# Editing a minibinder against a sigma factor

The target is a sigma-70 family RNA polymerase sigma factor from a Deltaproteobacteria bacterium.

Target sequence: MRRERIVLDKTLRSLRKGRRDPAFREALEELHATCYRYLLQQLLPRLDQEAQVVVGEFFLDFLRRKRYLEIPREEEAARRWFFKEVAHFVLDRLRICAS

Starting binder: MKKKKKKLSDKQFKKYVEIYLKKLFKKNKSLFVEVEDDDDDDDDDEKIEEQIEIFEAIKDALADLIKENAKNPELVSILKELIKKVKKLIKELQ

Predicted complex (target, then binder):
């Protein structure tokens, strides 16, 4: 648990530096694994195709909108920001109606 | 024949979130039941702190959804109920 938190903090720090950081791609891959572990698996009771698609859509949006530039500098704020962004994305997607 | 994706109604959404909050809390509650156990570690305290952090984030996301859906009073009412439940769970973990 403590090791996973340290890894997340390092990951968010690397992503915040932007695409020019040499660790950016590795940090992005680690964040994808973290999304599965922390929030999306807990908010979605199914580990099926729908969960995988939602995680992928979060990541595409994250990259396209350059959300990594919005990551707060302080570690606690960065974690809170990240958990909130994932939760908000999943909750909003669960709620959407086609009408 | 391919199965198409289905979207959740407001009622299904509320129920889904309630079930998940209960599962998440029940997992931590089971840890509390063995308070005097010689189960060798304080990882439970770190798990509780992480759990509170996650519940706080869910609460914040629900609050954002309220702001975004202010014109839908039925959904806002549901979101407010969910926030109250999350606040209660956080308090019980503390």

All structures and changes in binding described here were computed, not measured.

## Trial 1: L8Y + Y20F

In the starting binder, the first template, L8 rested against target L94, and Y20 against target Q42 and L43. Predicted binding after L8Y + Y20F was on par with the template's, so neither edit was kept. Y8 added backbone hydrogen bonds to target C97 and A98 without evident benefit. F20 retained the old contacts, suggesting that the hydroxyl was dispensable here.

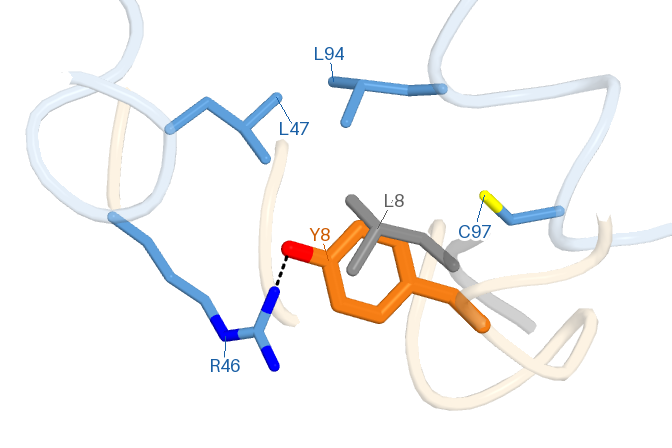
L8Y, with the old side chain gray, the new one orange, and target R46, L47, L94 and C97 blue. Only one of the repeated predictions is pictured each time, with dashes for its possible hydrogen bonds; a bond that most other predictions lack is treated as absent in the text.

## Trial 2: Y20N + L75D

Binder Y20 touched target Q42 and L43, while L75 leaned on target R95. With Y20N + L75D, engagement was predicted to be impaired. The binder docked differently, with N20 against target L60 and D75 salt-bridged to target R95. The charge pair apparently could not make up for the nonpolar surface removed.

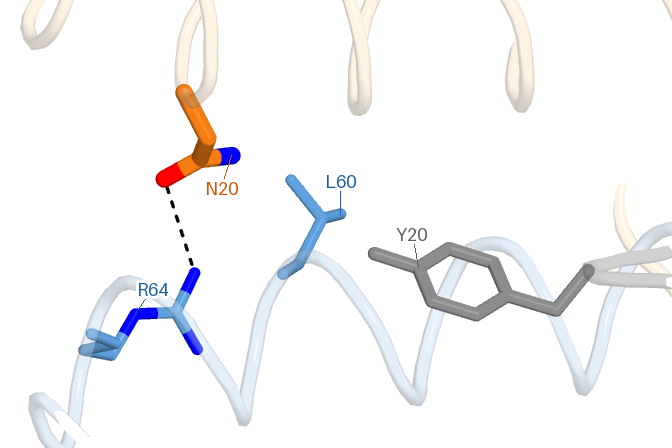
Y20N near target L60 and R64, with the old binder overlaid on the new pose.

## Trial 3: E50Y + L65Y

On the binder's second helix, E50 had no stable partner, and L65 touched target H88 and L91. E50Y + L65Y was a keeper, modelled to bind better, and became the template. Y50 lay against target R5 and F83, while Y65 kept target L91 and hydrogen-bonded to D92. Binder E68 lost a hydrogen bond to target H88 but escaped the like charge of D92. Either tyrosine, or both, could explain the gain.

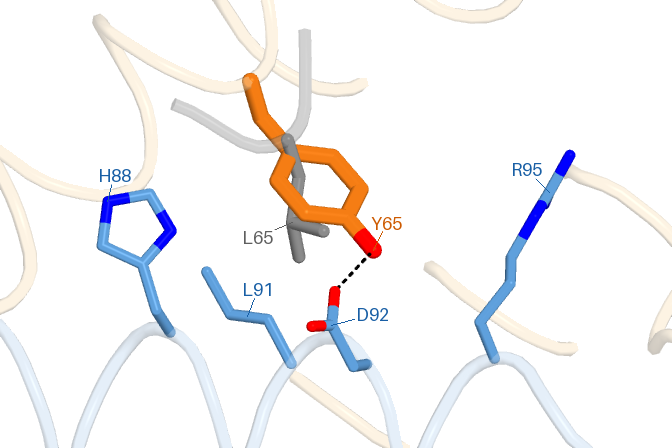
L65Y among target H88, L91, D92 and R95.

## Trial 4: F13M + E56K

Binder F13 sat against target L94 and R95, and E56 grazed target R80. The computed consequence of F13M + E56K for complex formation was a large loss. No reliable docking emerged. Losing the aromatic ring may have loosened the packing, though lysine near target R80 could also have contributed.

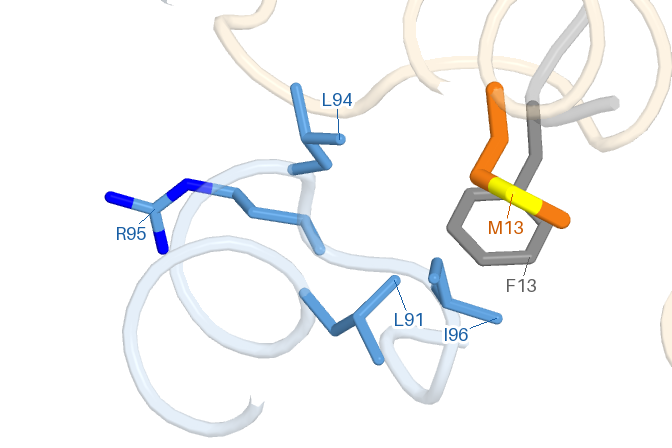
F13M among target L91, L94, R95 and I96.

## Trial 5: D42E + E56R

Binder D42 and E56 only brushed target R3 and R80, respectively. For D42E + E56R, binding was expected to hold, and the template stayed. Neither new side chain found a lasting partner, so both positions seemed peripheral. This tolerance of positive charge at 56 also pointed to F13M as the likelier problem in trial 4.

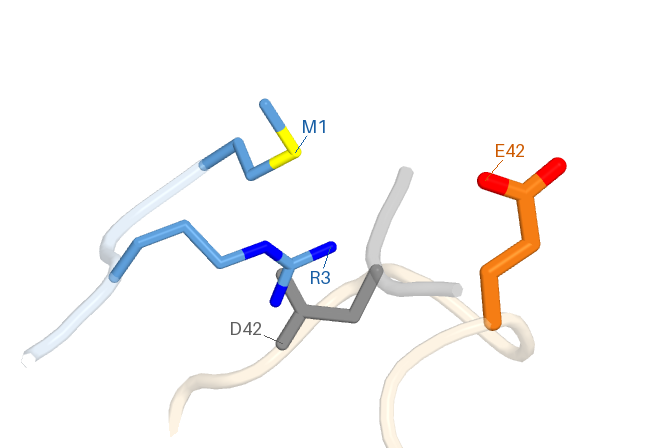
D42E with target M1 and R3.

## Trial 6: E46W + L75E

Binder E46 formed a salt bridge with target R3, and L75 touched target R95. Predicted binding for E46W + L75E was far weaker than the template's. The variant could not be placed with confidence. Removing a charge pair and putting charge at a hydrophobic position were both plausible causes.

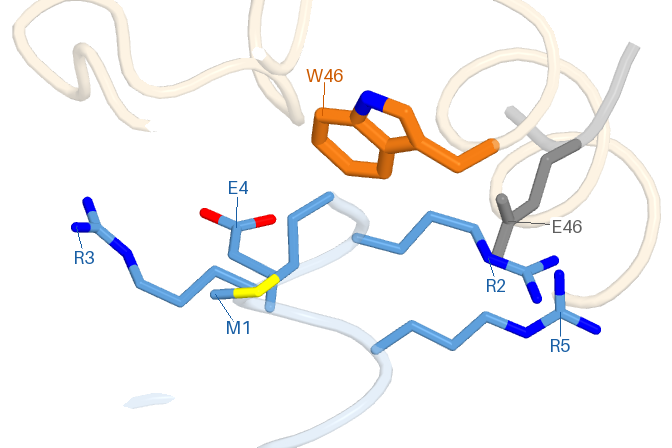
E46W beside target M1, R2, R3, E4 and R5.

## Trial 7: E56W + A57D

Binder E56 skimmed target R80, while A57 nestled against target F83 and K84. Once the binder took on E56W + A57D, its modelled engagement was severely impaired. No convincing complex formed. Aspartate probably fitted poorly in alanine's snug site, although the bulky tryptophan could not be excluded.

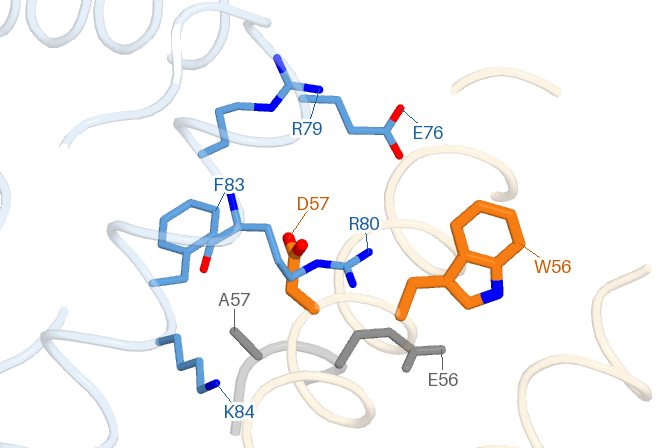
E56W + A57D overlaid on the earlier pose, with target E76, R79, R80, F83 and K84.

## Trial 8: Y16R + E46D

Binder Y16 lay against target R46, and E46 paired with target R3. Y16R + E46D brought no predicted gain or loss and was set aside. In a shifted pose, R16 hydrogen-bonded to the target backbone at L94 and I96, and D46 paired with target R2. The new contacts seemingly just replaced the old.

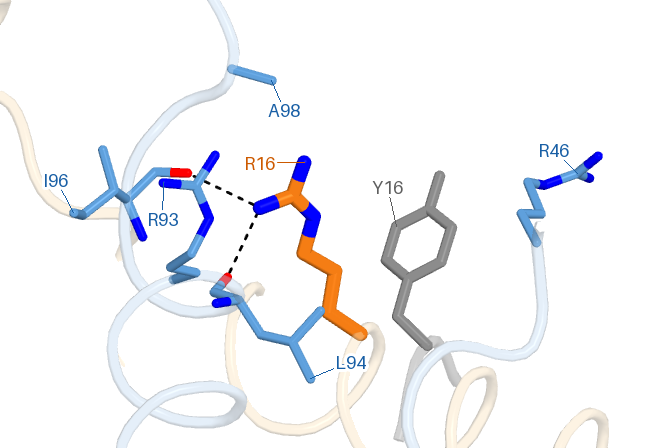
Y16R with target R46, R93, L94, I96 and A98.

## Trial 9: K5E + D42E

Binder K5 touched target I96 near the similarly charged R93, and D42 grazed target R3. K5E + D42E made no appreciable difference to computed complex formation, leaving the template unchanged. E5 only brushed target I96 and C97, and binder D60 lost its salt bridge to target R80. These losses may have offset any relief from repulsion.

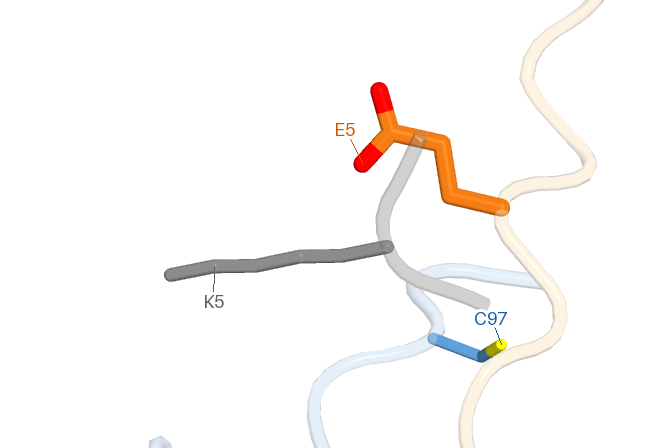
K5E near target C97, with the old binder overlaid on the new pose.

## Trial 10: F13D + Y50R

Binder F13 contacted target L94 and R95, and Y50 contacted target R5 and F83. For F13D + Y50R, binding was expected to fall sharply. The binder found no dependable position. Charges had replaced aromatic rings at separate patches, probably spoiling the packing, and R50 may also have repelled target R5.

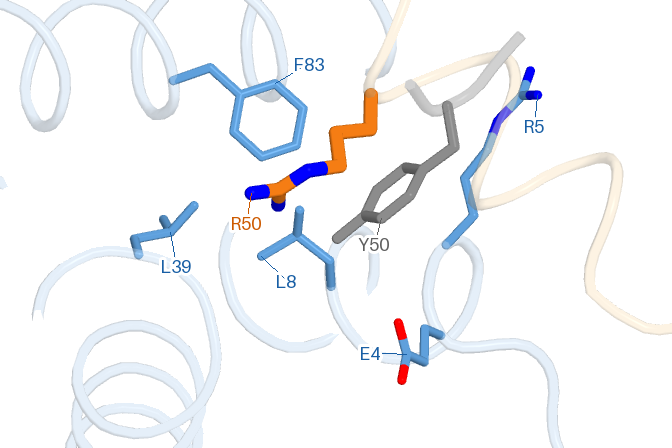
Y50R overlaid on the earlier pose, with target E4, R5, L8, L39 and F83.

## Trial 11: Y16W + K23S

Binder Y16 rested on target R46, while K23 lightly touched target Q42 and P45. Expected binding for Y16W + K23S roughly matched that of the template, which was retained. W16 reached target R46 and L94, and S23 grazed target Q42. Position 16 appeared to accept quite different large side chains.

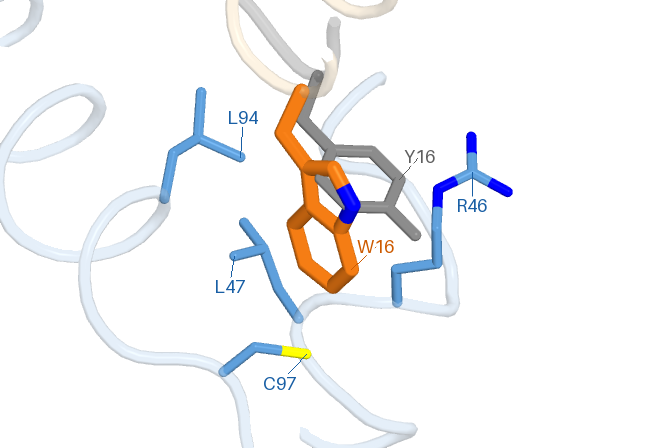
Y16W with target R46, L47, L94 and C97.

## Trial 12: V17W + L75Q

Binder V17 met target L91, and L75 met target R95. With V17W + L75Q, engagement was predicted to suffer greatly. No trustworthy pose remained. Tryptophan may have overfilled valine's space, but every variant replacing L75 had fared worse, so the cause stayed unresolved.

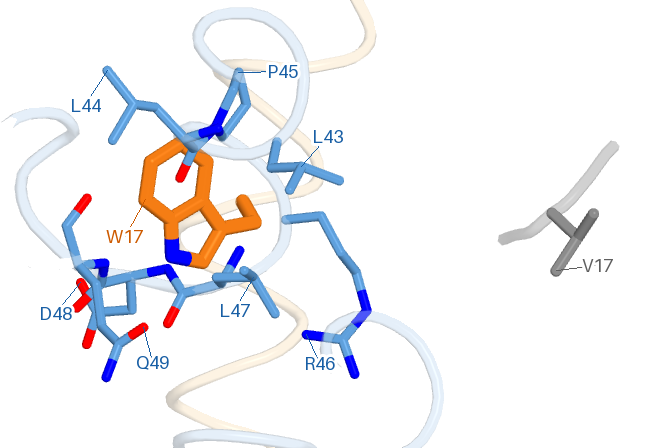
V17W overlaid on the earlier pose, with target residues L43 through Q49.

## Trial 13: S9I + E46D

Binder S9 scarcely reached target R95, and E46 paired with target R3. S9I + E46D was one to keep: predicted to bind better, it became the template. The pose shifted, setting I9 against target A98 and S99 and pairing D46 with target R5. Binder Q12 and Y16 also reached target A98. E46D had brought no gain alongside Y16R, so isoleucine's added packing may have mattered, but neither edit was tested alone.

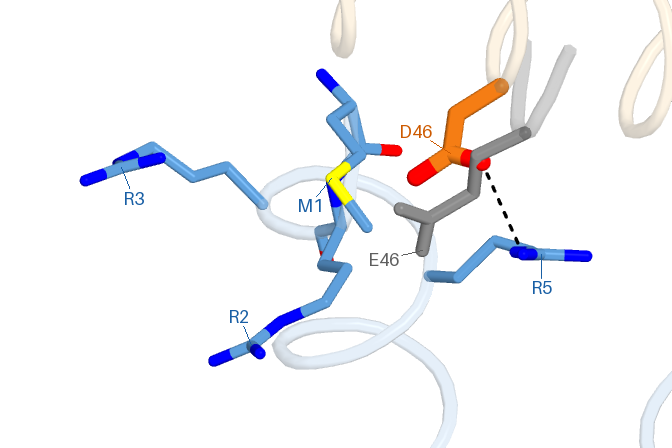
E46D with target M1, R2, R3 and R5.

## Trial 14: Y20A + E56N

Binder Y20 now hydrogen-bonded to target Q42 and lay against Q42 and V90, while E56 had no regular partner. The modelled effect of Y20A + E56N on complex formation was a large loss. Docking became uncertain. Since phenylalanine had been tolerated at 20 and arginine at 56, the missing ring was the likelier cause.

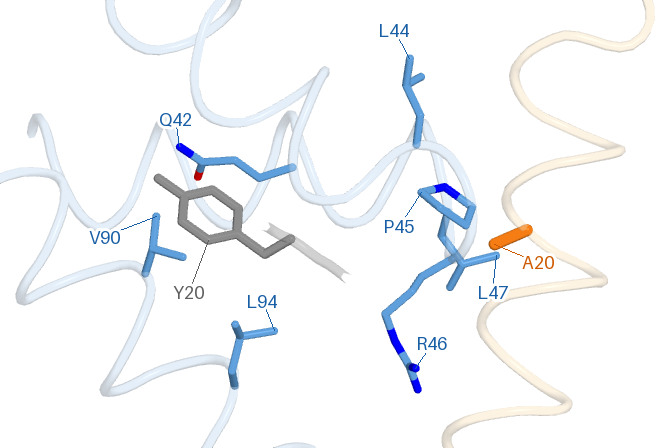
Y20A overlaid on the earlier pose, with target residues including Q42, V90 and L94.

## Trial 15: F13Y + I58V

Binder F13 nestled among target L91, L94 and R95, and I58 brushed target A87. For F13Y + I58V, binding was expected to drop steeply. There was no reliable complex to explain why such modest edits cost so much. A buried hydroxyl or looser packing within the binder were possibilities.

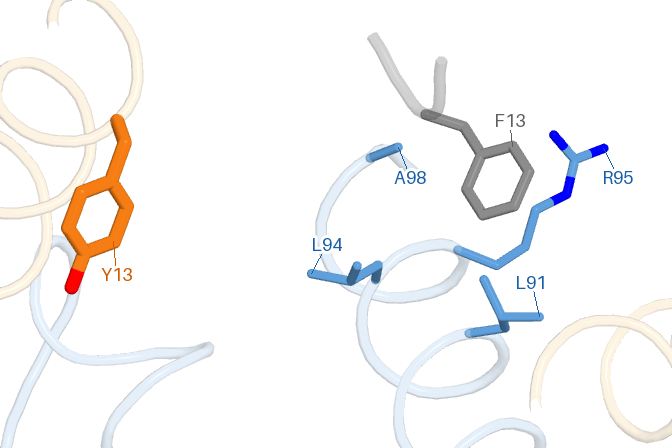
F13Y overlaid on the earlier pose, with target L91, L94, R95 and A98.

## Trial 16: Y50E + E56R

Binder Y50 lay against target R5, L8 and F83, whereas E56 lacked a lasting contact. Predicted binding for Y50E + E56R was far weaker than the template's. In a shifted pose, E50 only grazed target V7 and L8, and R56 remained unpartnered. Because E56R had been tolerated earlier, losing the tyrosine probably did the damage.

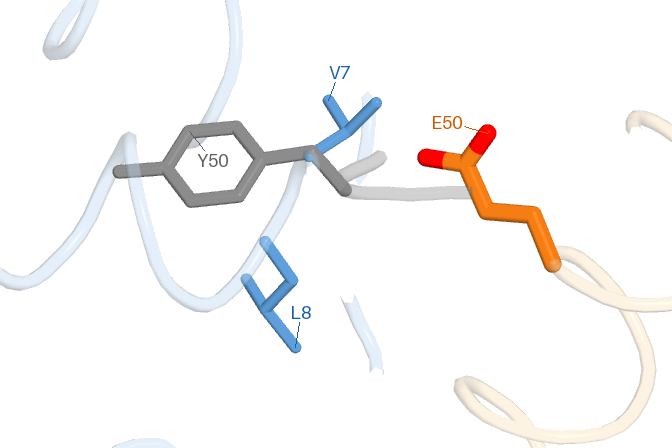
Y50E near target V7 and L8, with the old binder overlaid on the new pose.

## What the target wants from a binder

The best design came from trial 13 and carried S9I + E46D + E50Y + L65Y. It was predicted to bind far better than the starting binder, with a confidently modelled interface.

Final binder: MKKKKKKLIDKQFKKYVEIYLKKLFKKNKSLFVEVEDDDDDDDDDDKIEYQIEIFEAIKDALADYIKENAKNPELVSILKELIKKVKKLIKELQ

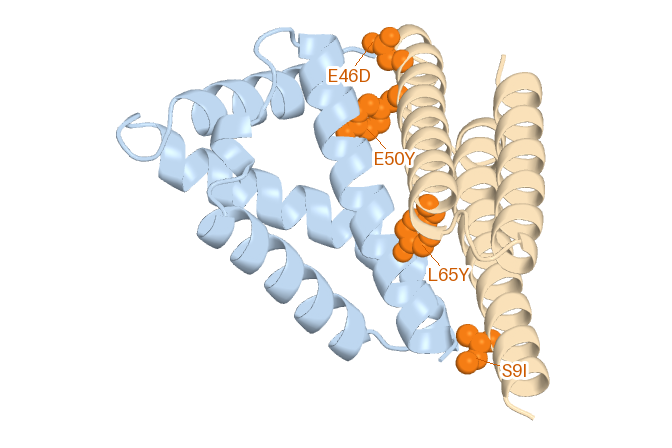
The final complex, with the target pale blue, the binder pale orange and the side chains changed from the start as orange spheres.

On the binder's first helix, the predictions favor phenylalanine at 13 against target L91, L94 and R95, and an aromatic ring at 20 against target Q42 and V90. Compact V17 meets target L91, and I9 extends the interface to the target's C-terminus.

On the second helix, they favor tyrosine at 50 against target R5, L8 and F83, a small residue at 57, and tyrosine at 65 reaching target L91 and D92. Acidic side chains complement the target's positive charges: binder D46, E49 and E53 pair with target R5, and binder D64 with target K84.

Binder positions 5, 8, 16, 23, 42 and 56 tolerated some change. The predictions argue against replacing F13 or L75, removing the rings at 20 or 50, or adding bulk at 17 or charge at 57, although each warning rests on paired edits.